Researcher: Which surface of the target does the binder cover?

Modeller: The target is an eL8/eL30/eS12/Gadd45 domain-containing ribosomal protein from the TACK group. The binder, a nanobody, lies across a helix and the loop and strand that follow it. All structures and binding outcomes here are computed by a model, not measured.

Researcher: The target sequence is MSVVKKIEDVLPVISRTGKIVFGRNNVLWALKYEPNKIKLILLSKNTPPGLEEEISKILSRKELPIKVLKSRKSNLELGSLCRRPHSVSVVAIYDFGSAPLDEEVLNV

The starting nanobody is QVQLQESGGGLVQPGGSLRLSCAASGSIDENSRMGWYRQPPGKQREWVATIFFFGVSVYADSVKGRFAISRDNAKNTVYLQMNDLKPEDTAVYYCNAFNGDGGSWGQGTQVTVSS

Modelled complex:
Amino acid sequence: MSVVKKIEDVLPVISRTGKIVFGRNNVLWALKYEPNKIKLILLSKNTPPGLEEEISKILSRKELPIKVLKSRKSNLELGSLCRRPHSVSVVAIYDFGSAPLDEEVLNV
Amino acid sequence: QVQLQESGGGLVQPGGSLRLSCAASGSIDENSRMGWYRQPPGKQREWVATIFFFGVSVYADSVKGRFAISRDNAKNTVYLQMNDLKPEDTAVYYCNAFNGDGGSWGQGTQVTVSS
């Protein structure tokens, strides 16, 4: 099972028991001001190209060792997995909470 | 840890072209990203270009349209095609990869653009 699939499967648990930040403005703010708290960034299948480029440039310019994954889920599906009534194009995960994940998911 | 080895640097005239290669030894995660940075004489290292496994390539404004980054996953190699080179492109170019345990850096390859 791919790392992306494992994250998708447990994203509702992460959302409920862990800590995530989602949406363009919140994730860009987190990258600017508290990037060391971010464990992983997940992009929706249809993340706007401008947002992808902006995130990628910040990561590169700041040399941030944050893993970025691209989901096969749409922004609507990702919003549902995050238990939100709206679309979610980007998620920054700070804390996996009670999600049953191993070191493989964290790219070990 | 992944070890990175850059090659392809050299002396070139303004307007010329060079192709840099970065070969990775060891296992590269399919979800890694790789990139190029450069350090001009007397200046801090600056970002040049990054390629993500999912196909996104991004460039610093100063090189956009002149440089192209590409990746050959079968060879664990990243390339930087540098066209229309200018004296301000003179720098040591470093390859970088983020894979699993954080970042790895190569030792650098010198590019000198001079008439």

Numbering runs sequentially along each chain, without an antibody scheme. What does the binder substitution R33S do?

Modeller: In CDR1, R33 hydrogen-bonds to the backbone of target L64 and I66. Computed binding goes down sharply, and the model cannot place the variant reliably. Serine is probably too short to reach that loop.

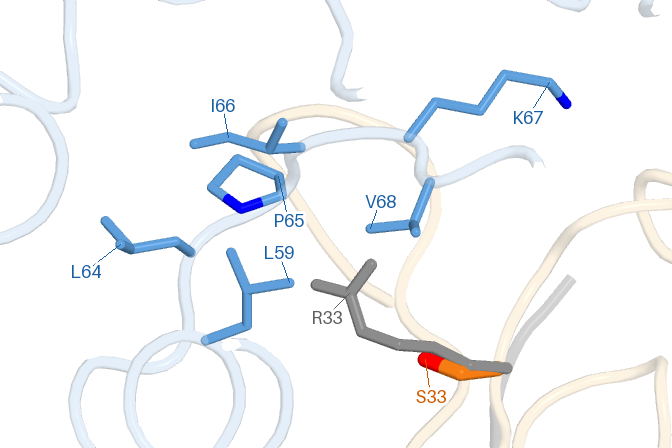
R33S laid onto the earlier design's pose near target L64 and I66, with the old side chain gray, the new one orange and target residues blue. These views use one predicted model apiece and draw its polar contacts as dashes; the text follows the consensus of the predictions, so the two can differ.

Researcher: What about V58H in CDR2?

Modeller: V58 rests against E53, S56 and K57 on the target helix. Computed binding goes far down, with no dependable pose. Histidine's ring may be too bulky here.

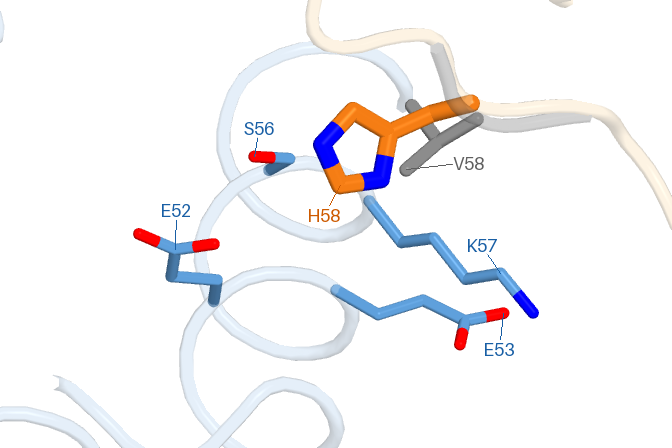
V58H on the earlier design's pose, near target E53, S56 and K57.

Researcher: And T50K with G100E?

Modeller: T50 in CDR2 hydrogen-bonds to target S60, while G100 in CDR3 grazes target N107. Computed binding goes down steeply, and the complex is uncertain. Either larger, charged side chain could be responsible.

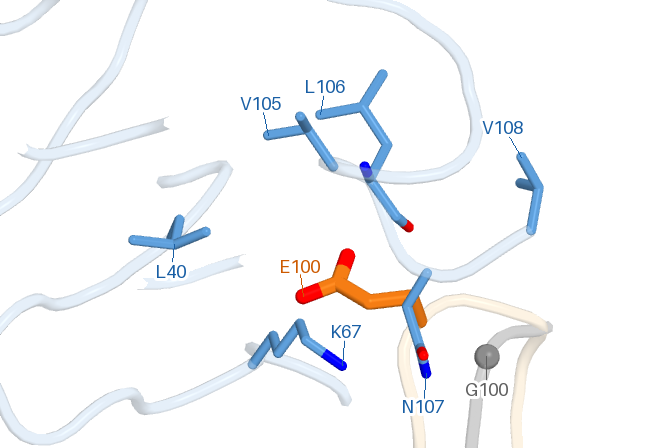
G100E on the earlier design's pose, near target K67 and N107.

Researcher: How does N99Q fare?

Modeller: N99 in CDR3 just brushes target N107. Computed binding stays about level. Glutamine grazes target K67 instead, and binder F98 loses its packing with target E63 and L64, at no evident cost.

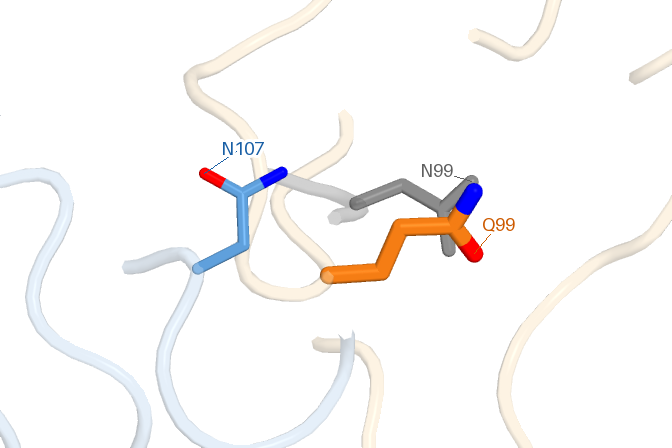
N99Q beside target N107.

Researcher: What happens with F54W?

Modeller: F54 in CDR2 lies against V68 and K70 of the target strand. Computed binding goes up, making this the best design so far. Tryptophan keeps those contacts, reaches target L69 and hydrogen-bonds to target E52. Its broader ring and NH donor plausibly suit this meeting of strand and helix.

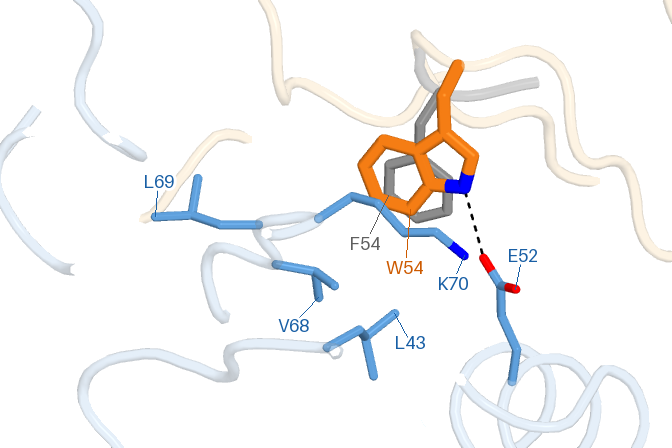
F54W among target E52, V68, L69 and K70.

Researcher: With W54 in place, what does N99S do?

Modeller: N99 now lightly touches target K67 and V108. There is little change in computed binding, so asparagine stays. Serine only skims target P65, and the position seems peripheral.

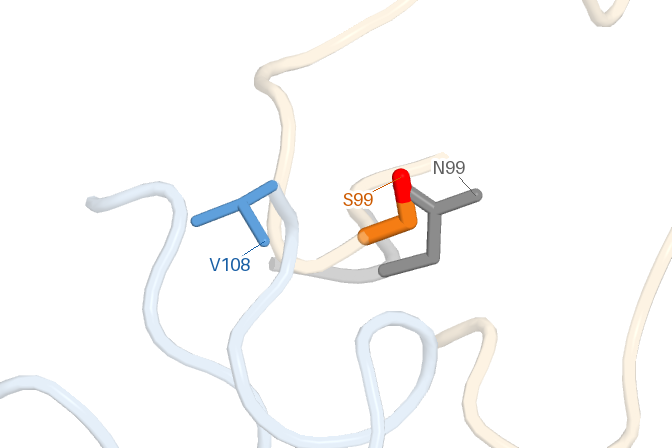
N99S near target V108.

Researcher: And T50D?

Modeller: This replaces the threonine bonded to target S60. Computed binding holds steady, and T50 is retained. Aspartate hydrogen-bonds to target S56 as well as S60, and binder S32 bonds to the backbone of target V68. However, binder R33 loses its loop bonds and N31 its contact with target L69, so gains and losses may cancel.

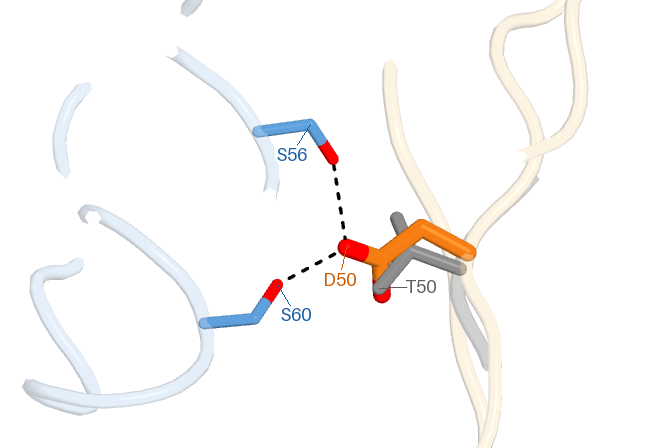
T50D beside target S56 and S60.

Researcher: What about F98L with G100S?

Modeller: In CDR3, F98 sits against target E63 and P65, and G100 grazes P65 and K67. The pair leaves computed binding much the same and is not kept. Leucine still covers P65, which may be enough, while serine brushes target K67 and N107.

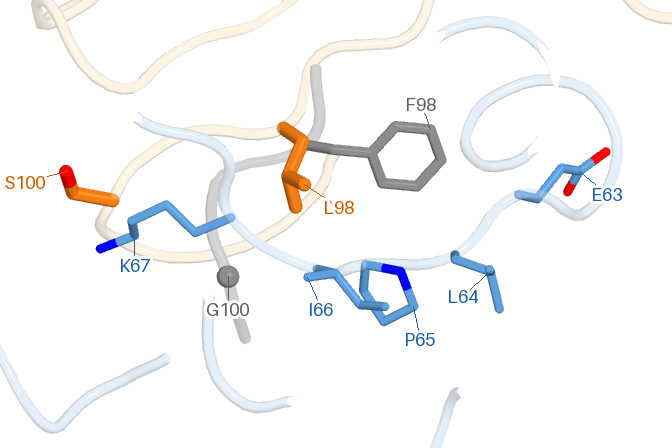
F98L and G100S near target E63, P65 and K67.

Researcher: What does E30Y do?

Modeller: E30 in CDR1 has only a glancing contact with target S2. Computed binding hardly moves, so glutamate stays. Tyrosine makes the same faint contact, apparently finding nothing to cover. Elsewhere, binder K64 loses a salt bridge with target E53.

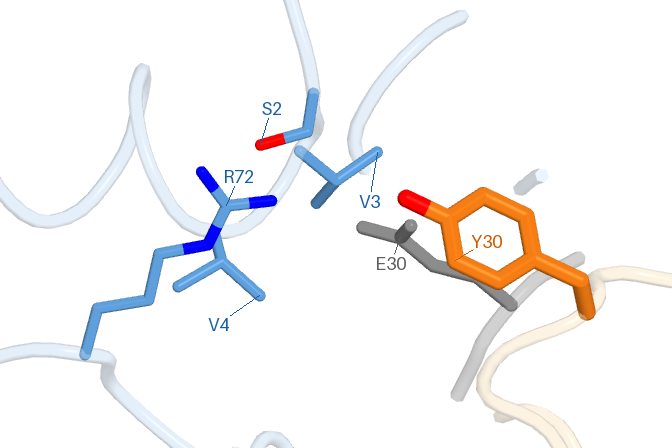
E30Y near target S2, V3 and V4.

Researcher: And D101G?

Modeller: D101 in CDR3 skims N107 and V108 at the target's C-terminus. Computed binding goes up, and this variant becomes the best design so far. Glycine grazes those residues and target P65, while the bridge from binder K64 to target E53 disappears. These contacts don't explain the gain, though removing a negative charge near the terminal carboxylate might help.

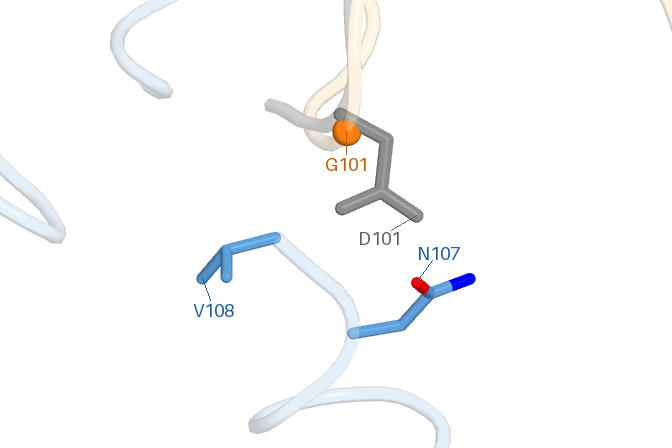
D101G beside target N107 and V108.

Researcher: What does W54F do in this background?

Modeller: W54 bonds to target E52 and covers V68 through K70. Computed binding is roughly unchanged, and tryptophan remains. Phenylalanine lacks the hydrogen bond but packs against target L43, E52, V68 and K70. Tryptophan's earlier advantage may therefore depend on the surrounding design, and its hydrogen bond looks dispensable.

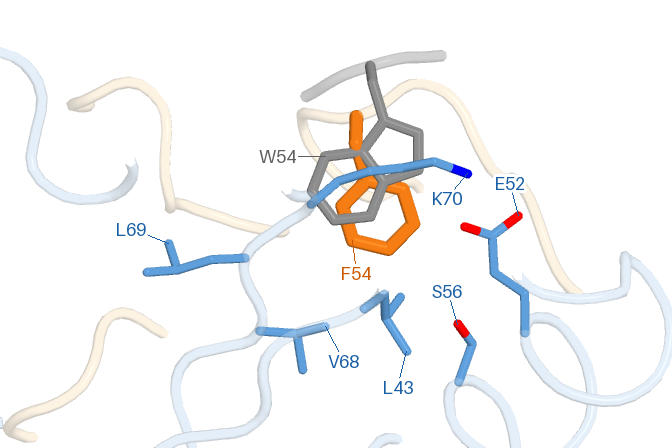
W54F among target L43, E52, V68 and K70.

Researcher: How about V58I?

Modeller: V58 currently touches target E53 and S56. Computed binding is about the same, so valine stays. Isoleucine also reaches target K57, and binder K64 regains its bridge to E53. Unlike histidine, it keeps valine's branched shape, which may be why it fits.

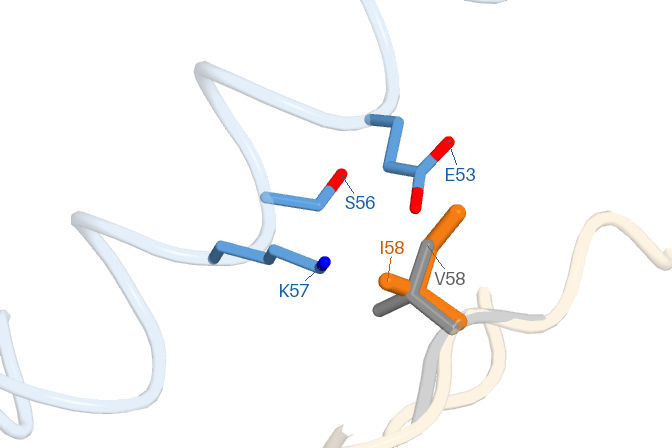
V58I against target E53, S56 and K57.

Researcher: And V56A?

Modeller: V56 in CDR2 leans on target E52. The variant's computed binding stays level, and it is set aside. Alanine scarcely reaches E52, and binder K64 again bridges to target E53. Valine's packing probably contributes little.

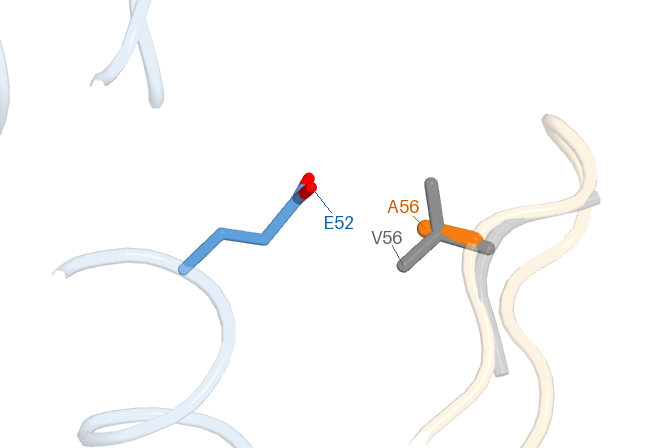
V56A beside target E52.

Researcher: What about N31V with R33W?

Modeller: N31 in CDR1 touches target L69, while R33 lies against target L59 and bonds to the backbone of L64 and I66. Computed binding goes down a long way. Valine makes no lasting contact. Tryptophan packs against target L59, S60 and V68 and keeps the I66 bond, but loses the one to L64. Binder F98 also loses L64, and binder D61 its salt bridge with target K57. Removing arginine is a likely cause, given R33S, but this pair cannot isolate it.

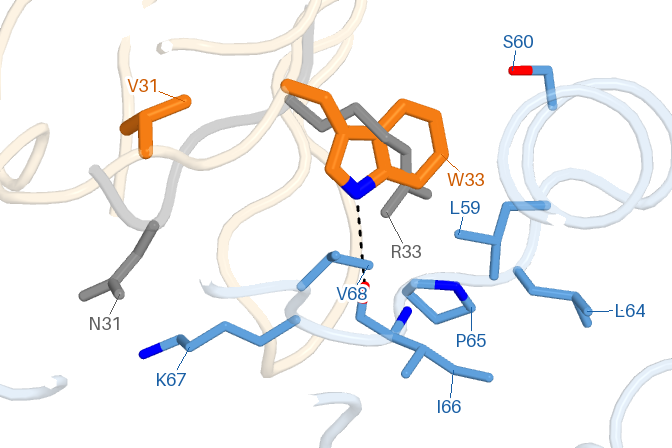
R33W and N31V near target L59, L64, I66 and V68.

Researcher: And T50K with F98Y?

Modeller: T50 bonds to target S60, and F98 covers target E63 through P65. Computed binding goes down heavily, leaving no trustworthy pose. Both variants with K50 fare this way, suggesting lysine is too long or unsuitably charged here, although it never appears alone.

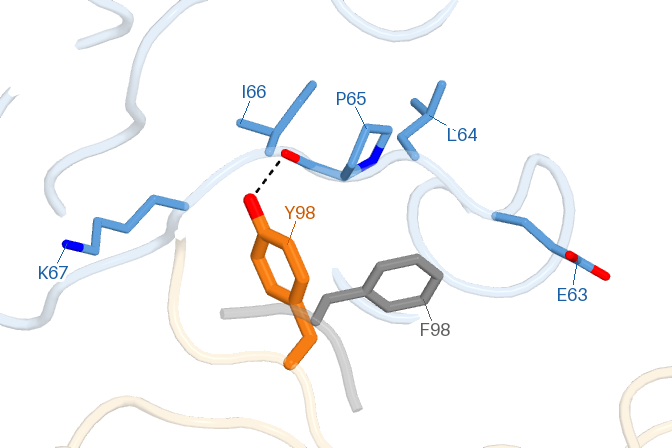
F98Y on the earlier design's pose, near target E63, L64 and P65.

Researcher: What do N31S and G101S do together?

Modeller: N31 rests on target L69, and G101 brushes target P65, N107 and V108. Computed binding goes up, and both substitutions enter the best design so far. S31 packs against target K67 and L69, and its backbone hydrogen-bonds to that of V68. Binder E30 now touches target S2 and bonds to the backbone of V3, while S101 remains peripheral. A smaller residue at 31 may let CDR1 settle closer, but neither substitution can take sole credit.

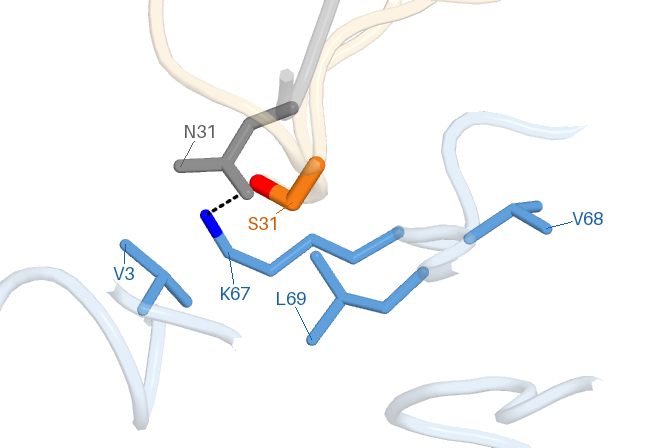
N31S beside target K67, V68 and L69.

Researcher: And V58T?

Modeller: Here V58 contacts target E53, S56 and K57. With threonine, computed binding goes up, and the substitution is kept. T58 packs against E53 and S56 and hydrogen-bonds to S56, although binder D61 loses its bridge to target K57. Threonine probably helps by adding a hydroxyl while preserving the compact branched shape.

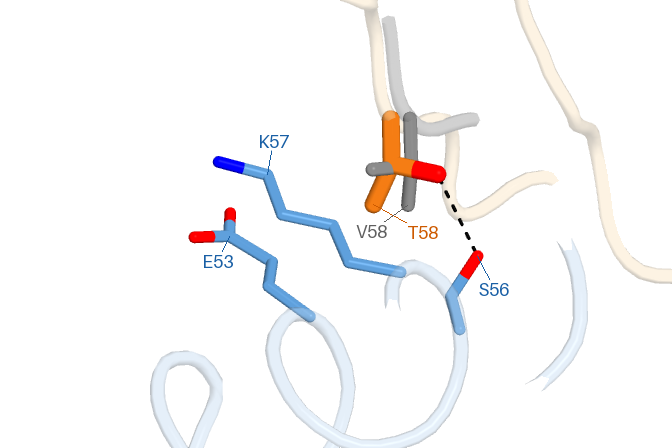
V58T against target E53, S56 and K57.

Researcher: Which design comes out best overall?

Modeller: That variant, which differs from the start by N31S, F54W, V58T and D101S. Its computed binding is far above the start's, and its interface is predicted with confidence.

Its sequence is QVQLQESGGGLVQPGGSLRLSCAASGSIDESSRMGWYRQPPGKQREWVATIFFWGVSTYADSVKGRFAISRDNAKNTVYLQMNDLKPEDTAVYYCNAFNGSGGSWGQGTQVTVSS

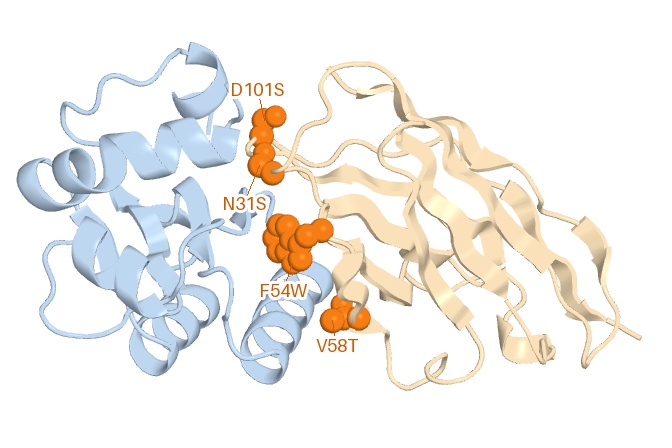
The final complex, with the target pale blue, the binder pale orange and side chains that differ from the start as orange spheres.

Researcher: What does this target want from a binder?

Modeller: The predictions favor arginine at binder position 33, donating hydrogen bonds to the backbone of target L59, L64 and I66. Against the helix, they favor short polar side chains, with T50 meeting target S60 and T58 meeting target S56. Along the strand, they favor an aromatic at 54, with tryptophan ahead in only one background. Small residues at 31 and 101 accompany the gains, and position 98 seems to need a hydrophobic side chain over target P65.

Binder Y37, R45 and W105 surround target E63, W47 covers the helix end, and F52 spans target S56 and V68. None is varied, so their importance is inferred from contacts alone. Positions 30, 56 and 99 tolerate the substitutions tried. The predictions argue against replacing R33, putting histidine at 58 and, less certainly, putting lysine at 50.